The target is the major MR/P fimbria protein of Enterobacterales.

Target sequence: MLKKMMLMSAVATLCTGLSSVYAADPTPDPSPGVVDQGSGKVDFTGSVIDAPCSVDANDGKPVDLGSTSLQSLKDGVTNPKSFNINLKNCNIGDATKSKTVYITFTGSGAYEPTGNNPNILGVTGSAQNVGIILQNGSSQQITLGKTFPVREIKNGNQDLPFAAYVTRVGTADPVPGQFFSTANFTLTYL

Starting minibinder sequence: GFREEMRRQAEEADRQAGPGELNKFRIRAYQMTPLEALADKLEILAELMAEYEEALRRGLGADTPEGRAQYRDWQRKYREFRRQYEEEKRRQQ

Here is the predicted structure of the unmutated complex.
Amino acid sequence: MLKKMMLMSAVATLCTGLSSVYAADPTPDPSPGVVDQGSGKVDFTGSVIDAPCSVDANDGKPVDLGSTSLQSLKDGVTNPKSFNINLKNCNIGDATKSKTVYITFTGSGAYEPTGNNPNILGVTGSAQNVGIILQNGSSQQITLGKTFPVREIKNGNQDLPFAAYVTRVGTADPVPGQFFSTANFTLTYL
Amino acid sequence: GFREEMRRQAEEADRQAGPGELNKFRIRAYQMTPLEALADKLEILAELMAEYEEALRRGLGADTPEGRAQYRDWQRKYREFRRQYEEEKRRQQ
Repeated sequence: MLKKMMLMSAVATLCTGLSSVYAADPTPDPSPGVVDQGSGKVDFTGSVIDAPCSVDANDGKPVDLGSTSLQSLKDGVTNPKSFNINLKNCNIGDATKSKTVYITFTGSGAYEPTGNNPNILGVTGSAQNVGIILQNGSSQQITLGKTFPVREIKNGNQDLPFAAYVTRVGTADPVPGQFFSTANFTLTYL
Repeated sequence: GFREEMRRQAEEADRQAGPGELNKFRIRAYQMTPLEALADKLEILAELMAEYEEALRRGLGADTPEGRAQYRDWQRKYREFRRQYEEEKRRQQ
């Protein structure tokens, strides 16, 4: 029962046919079309996307919602945690002009008998019957999937303020446990 | 549309969360393609114009020089971004 282990690499080669194959390497370095640079194309559409800022959220860290007691959840007591969306090195050109930044938060809504609730971000993990409410900078609740204006922006660095807190979903008692969630956002400058 | 894809990506990220992310909430910027970004601008402008038109119909004080100027600006931007959208669409196909 001897070894074909040294032939394993040769077996892969044999699938293609022959040893003479060594010469003409079929080095398909199929870089995503970009490698095929026979045409240094110059597009006048280079700034079709108006993306005047570098963007980060909460300085690149998850928002830590901490622990919330069962009694607080049942009583509707909230403990909002602030976070920012960081706009860095914004360049909107002429300093006498302004752009309004619009935001949409998206994520899976918490499940209720009527379907996903776009007012409450759903969570995963061992905690049950809880979700996350997002708030704008005026502590007003944010609806997932709905676009709204945040502020006029300027050149330079700026933070967009938000907050989030854990809340009860439905009428069943919350089940203690750990949770995690993710929301995406888009920014549009008009 | 891409908003549905964004939501699906968030759900997948949640399923893949590791132990160090417990009791945490992640927020991610979605990177739109050129065509997606133009489509998003058009959608927002259409909503703004529709809201203004509804306010006019309901007599909610929208018929002011400032409101009319804003509406014309939205119309101008909409035409421009629609032109860019069609051009970008052709460039990709």

All structures and effects on binding described here are computed predictions, presumably reasonable, and none has been measured.

## Candidate 1: F25W+L45Y

F25, on the binder's strand, sits in a largely hydrophobic target pocket that includes V63, L65, F83, L121 and L134. Binder L45, on helix 2, touches target L190. The variant is predicted to be a far weaker binder than the running best, here the starting design. No reliable binding arrangement emerges, so contacts cannot explain the loss, although either larger side chain might crowd its site.

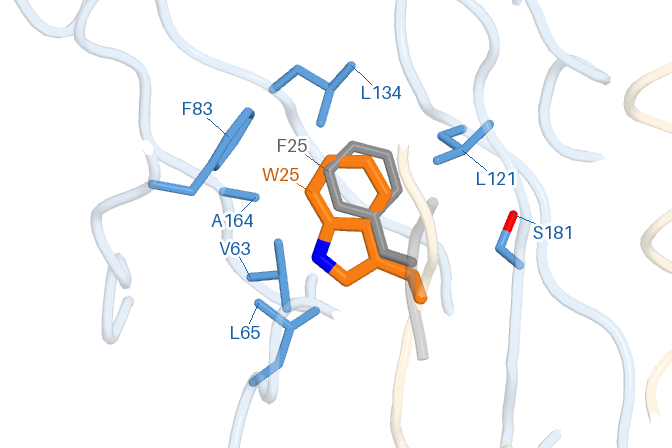
F25W near target V63, L65, F83 and L121, with the old side chain gray, the new one orange and target residues blue. The close-ups each come from a single predicted structure, whose polar contacts are dashed; some don't hold up in repeat predictions, and the text doesn't count them.

## Candidate 2: F25W+A29G

Binder F25 fills the hydrophobic pocket, while A29, further along the strand, rests against target F185. This variant is expected to bind less tightly than the running best. W25 reaches the same pocket residues, but the binder shifts and G29 only grazes F185. An oversized indole, a more flexible strand or both could be responsible.

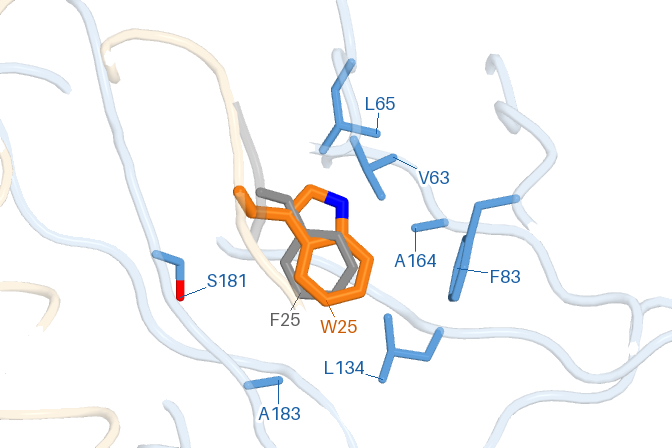
F25W among target V63, L65, F83 and L134.

## Candidate 3: M32I+K41L

Binder loop residue M32 touches target T186, and K41 on helix 2 lies against target T188 and L190. Predicted binding trails that of the running best. Both new side chains keep these partners, but the binder moves and its Y30 no longer rests on T186. The contacts do not show which substitution is at fault.

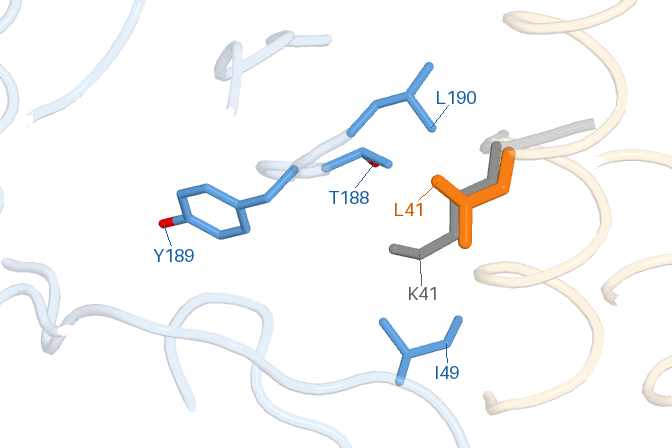
K41L beside target T188 and L190, with the old binder overlaid on the new pose.

## Candidate 4: N23M+R28T

Binder N23, just before the strand, hydrogen-bonds to the backbone of target L65 and F179, and strand residue R28 touches target T182. With N23M+R28T in place, the target is predicted to be engaged worse than by the running best. M23 loses the backbone bond to L65 and the side-chain bond to F179, while T28 trades T182 for a hydrogen bond to target N184. Poorer polar anchoring at the start of the strand may contribute.

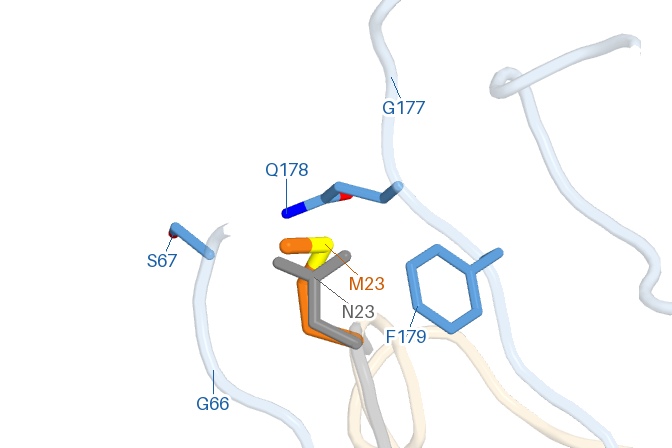
N23M near target G66, Q178 and F179.

## Candidate 5: A37Q+E87A

Neither A37 on binder helix 2 nor E87 on helix 3 has a lasting contact with the target. The variant is modelled as a stronger binder than the running best, and both substitutions are carried forward. Q37 hydrogen-bonds to the backbone of target D50, and binder R3 gains a bond to the backbone of target G145. Since A87 stays clear of the interface, glutamine's reach is the likelier explanation, though it is not tested alone.

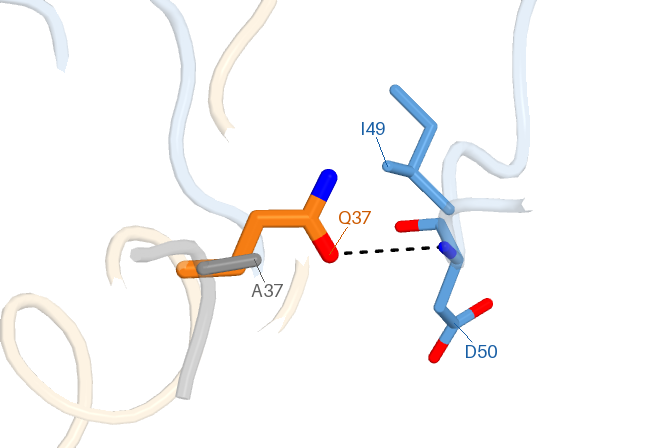
A37Q beside target I49 and D50, with the old binder overlaid on the new pose.

## Candidate 6: F25W+I27D

Binder F25 occupies the pocket, and I27, on the same face of the strand, meets target A57, F83 and F185. This variant is computed to bind far less tightly than the running best. The binder adopts a different placement, with W25 making no persistent contact and D27 just brushing target G46. The cost of burying a carboxylate probably adds to any crowding by tryptophan.

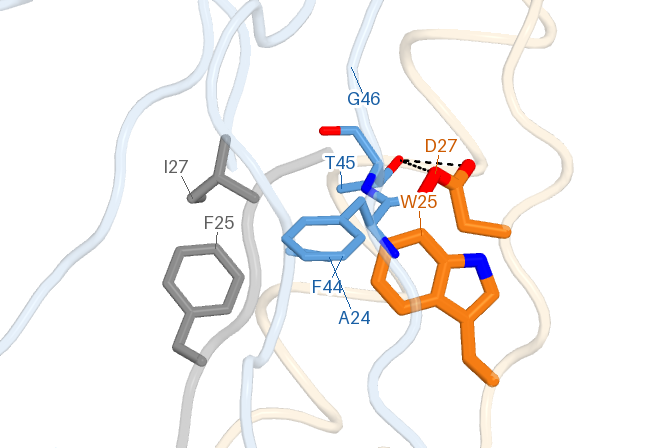
F25W+I27D with target F44, T45 and G46, and the old binder overlaid on the new pose.

## Candidate 7: F25V+A29P

Binder F25 reaches deep among target F83, L121 and L134, while A29 touches target F185. Predicted binding surpasses that of the running best, and both substitutions are kept. V25 touches less of the pocket, retaining target L65, I132 and S181 and the backbone bond to V63. P29 still meets F185, and binder K24 gains contact with target V63 and D64. Valine's preference for strands and proline's rigidity may help seat the segment, but their effects cannot be separated.

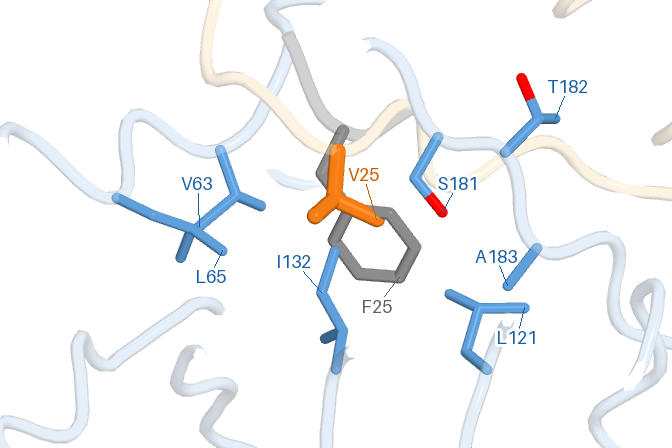
F25V among target V63, L65, I132 and S181.

## Candidate 8: E21D+D40Q

Binder loop residue E21 lies against target F180, and D40 on helix 2 hydrogen-bonds to target T188. With E21D+D40Q in place, the target is predicted to be engaged better than by the running best, so both are carried forward. D21 stays on F180, while Q40 bonds to target T147 and leans on T188. The longer, neutral amide may span the two threonines better, although D21 could also contribute.

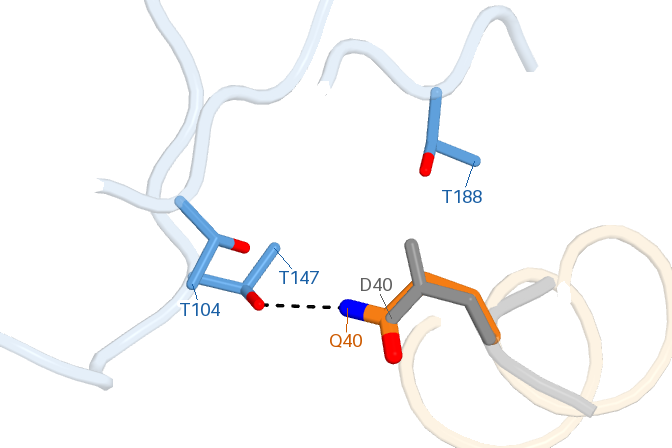
D40Q near target T104, T147 and T188.

## Candidate 9: L22P+Q40E

Binder loop residue L22 touches target Q178 and F180, and Q40 spans target T147 and T188. The variant is essentially no different from the running best in predicted binding and is not adopted. P22 and E40 preserve those contacts, suggesting that the loop tolerates proline and that reach matters more than charge at position 40.

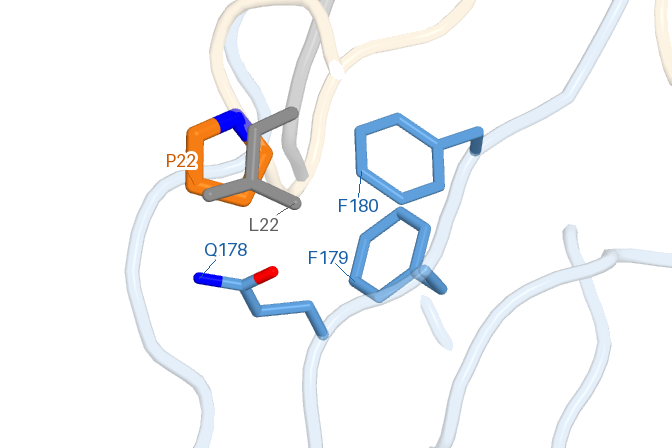
L22P beside target Q178, F179 and F180.

## Candidate 10: A10Y+R26Y

A10 on binder helix 1 and R26 on the strand both touch target T182, and R26 also meets target P62. This variant is expected to bind less tightly than the running best. Y26 keeps its partners, but Y10 meets target T124 instead, and binder F2 and R3 lose contacts as the complex shifts. A bulky ring at position 10 plausibly displaces helix 1.

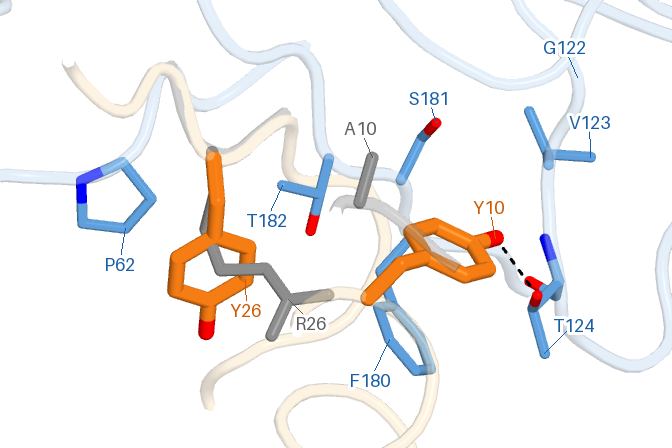
A10Y+R26Y near target P62, T124 and T182.

## Candidate 11: D21M+L48E

Binder D21 rests on target F180, while L48 on helix 2 only skims target Y102. Computed binding falls behind that of the running best. M21 adds contact with target P62, which binder R26 loses, and E48 hydrogen-bonds to Y102. These contacts offer no clear explanation for the decline.

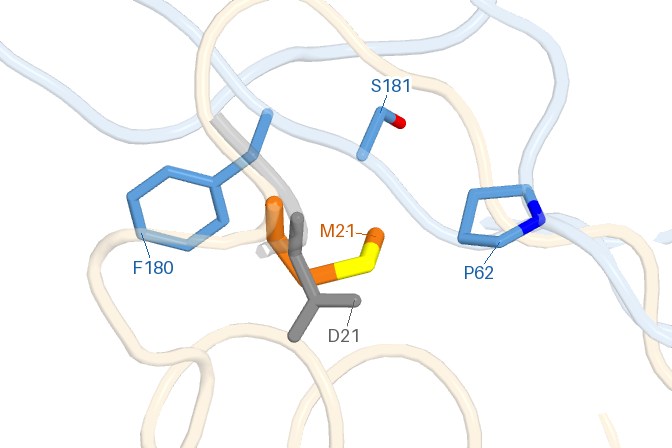
D21M near target P62, F180 and S181.

## Candidate 12: L22F+I27Y

Binder L22 lies against target Q178 and F180, and I27 nestles among target A57, F83 and F185. With L22F+I27Y in place, predicted engagement is far worse than for the running best. F22 keeps the same neighbours, whereas Y27 extends to target V63, F105 and L134. Forcing a large ring and its hydroxyl into this hydrophobic interior is the likelier liability, despite the added contacts.

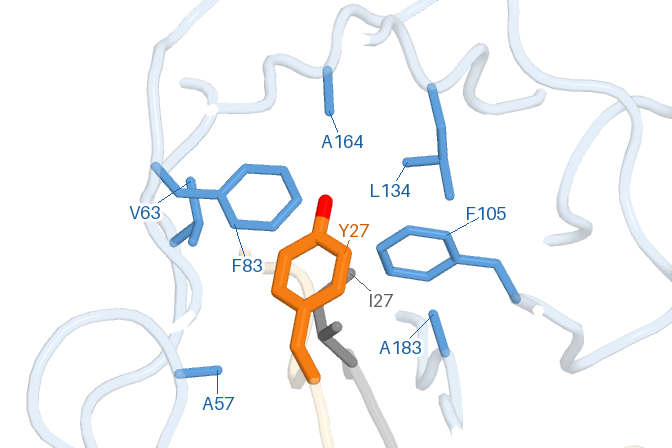
I27Y among target A57, F83, F105 and L134.

## Candidate 13: K24F+P34K

Binder strand residue K24 runs along target P62, V63 and D64, and P34 on helix 2 touches target S47 and I49. The variant is predicted to be a weaker binder than the running best. F24 retains its neighbours and adds a backbone bond to target S181, but K34 merely grazes target D50. The binder shifts and its Q37 no longer rests against D50, suggesting that proline helps position helix 2.

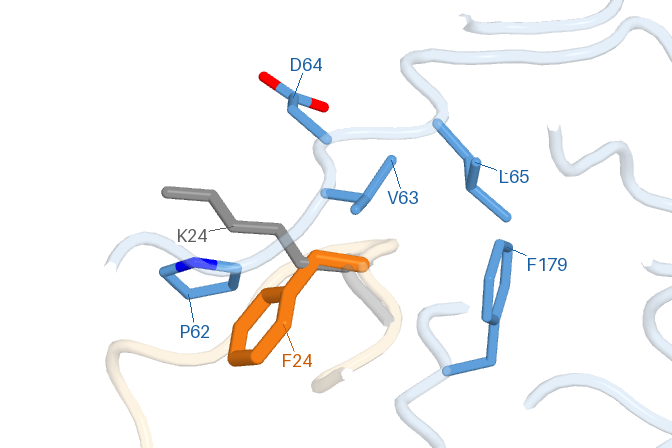
K24F beside target P62, V63 and D64.

## Candidate 14: F2H+N23L

F2 on binder helix 1 covers target T104 and T186, and the N23 side chain bonds to the backbone of target F179. This variant is modelled to bind less tightly than the running best. In the shifted complex, H2 scarcely reaches T186. L23 gains contact with target G66 and a backbone bond to L65, but its side chain cannot hydrogen-bond. As with N23M, losing the amide may matter, as may the reduced contact at position 2.

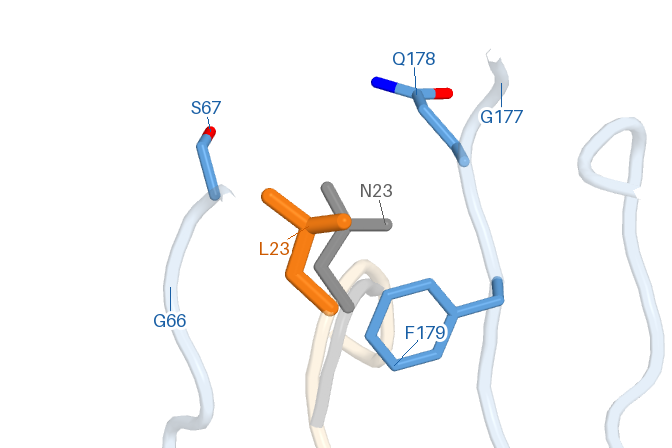
N23L near target G66, Q178 and F179.

## Candidate 15: D14L+R28Q

D14 on binder helix 1 hydrogen-bonds to both the backbone and side chain of target T182, which binder R28 also touches. Predicted binding trails that of the running best. Q28 preserves the arginine's contacts, while L14 lies against target V123, T124, F180 and S181 as the binder moves. These contacts apparently fail to make up for the aspartate's hydrogen bonds.

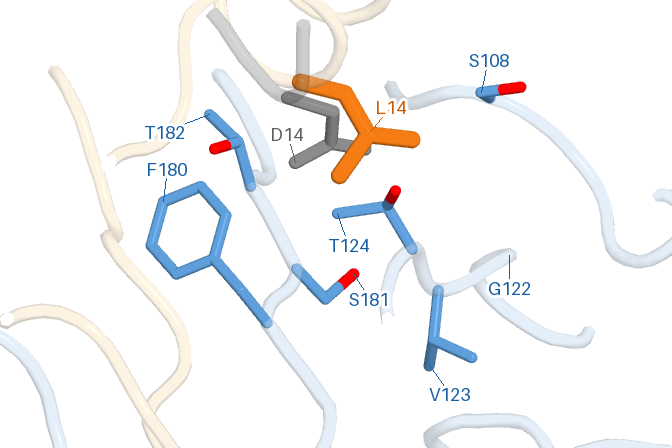
D14L near target T124, S181 and T182, with the old binder overlaid on the new pose.

## Candidate 16: I27A+Y30K

Binder I27 sits among target A57, F83 and F185, while Y30, just past the strand, bonds through its backbone to target F185 and T186. With I27A+Y30K in place, the target is expected to be engaged far worse than by the running best. A27 reaches only F185, K30 loses the bond to T186, and the binder shifts. An underfilled hydrophobic site is a likely cause, though Y30K may share the blame.

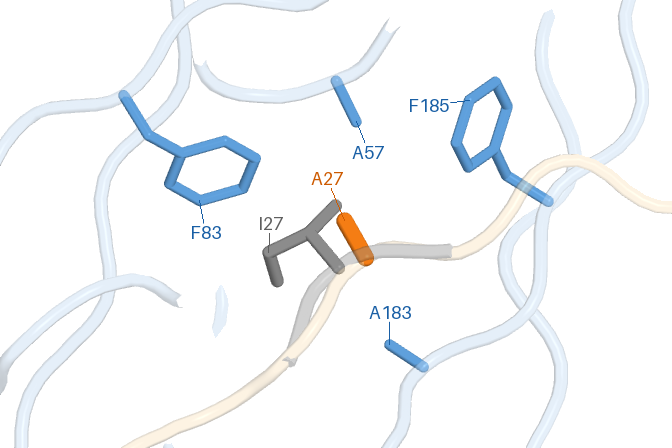
I27A among target A57, F83 and F185, with the old binder overlaid on the new pose.

## Candidate 17: L22N+V25K

Binder L22 touches target Q178 and F180, and V25 faces target L65, I132 and S181. The variant is computed to be a far weaker binder than the running best. N22 loses F180, and K25 remains in the pocket, hydrogen-bonding to S181 as the binder shifts. That bond probably cannot repay the cost of burying a charge.

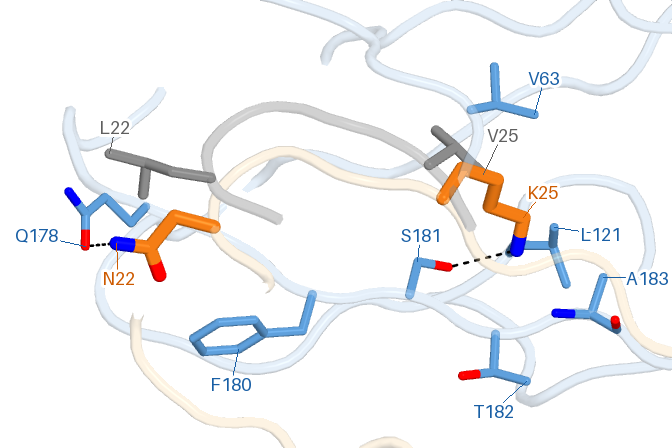
L22N+V25K near target L121, Q178, F180 and S181.

## Candidate 18: M6I+Q37L

M6 on binder helix 1 lies across target T106, N184, F185 and T186, and Q37 bonds to the backbone of target D50. This variant is predicted to bind less tightly than the running best. I6 loses F185 and T186, and nearby binder F2 and R3 also lose contacts. L37 still touches target I49 and D50 but lacks the hydrogen bond. Both isoleucine's shorter reach and the missing amide could contribute.

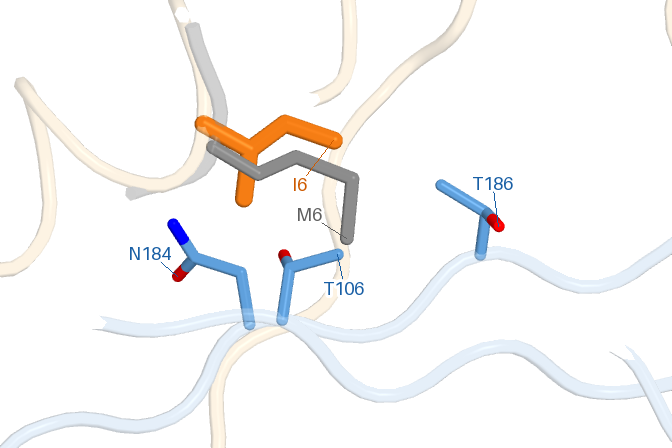
M6I near target T106, N184 and T186, with the old binder overlaid on the new pose.

## Overall design and target preferences

The best design is candidate 8, which carries E21D+F25V+A29P+A37Q+D40Q+E87A. It is predicted to bind far better than the starting design, with a confidently modelled interface.

Final sequence: GFREEMRRQAEEADRQAGPGDLNKVRIRPYQMTPLEQLAQKLEILAELMAEYEEALRRGLGADTPEGRAQYRDWQRKYREFRRQYEAEKRRQQ

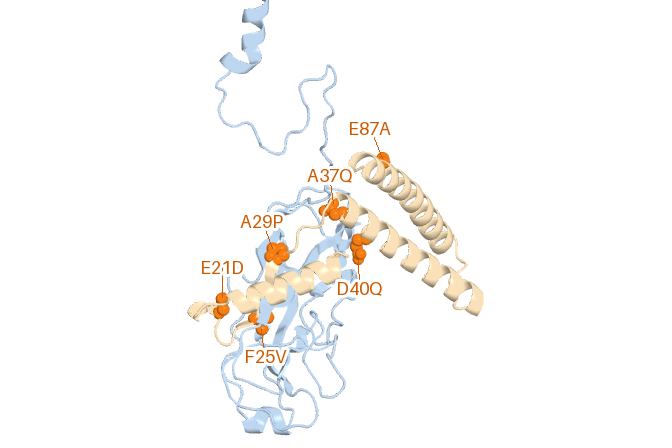
The final complex, with the target pale blue, the binder pale orange and side chains that differ from the start as orange spheres.

The predictions favor a binder strand, residues 24 to 29, that together with its flanking residues pairs with the backbone of target V63, F179, S181, A183 and F185. Its inward face is best served by medium-sized, branched hydrophobic residues: valine at 25, accompanied by proline at 29, and isoleucine at 27.

Around the strand, the predictions favor polar side chains that reach specific partners: binder D14 to target T182, N23 to the F179 backbone, Q37 to the D50 backbone, and glutamine or glutamate at 40 to T147. Binder F2, M6, P34 and I44 supply nonpolar contact from the helices, and either leucine or proline at 22 covers target F180.

Because substitutions come in pairs, individual preferences remain inferences. The predictions argue against swapping the polar anchors for hydrophobic residues or adding bulk at binder position 10. They argue most strongly against tryptophan or lysine at 25, and against a charged, much larger or much smaller side chain at 27.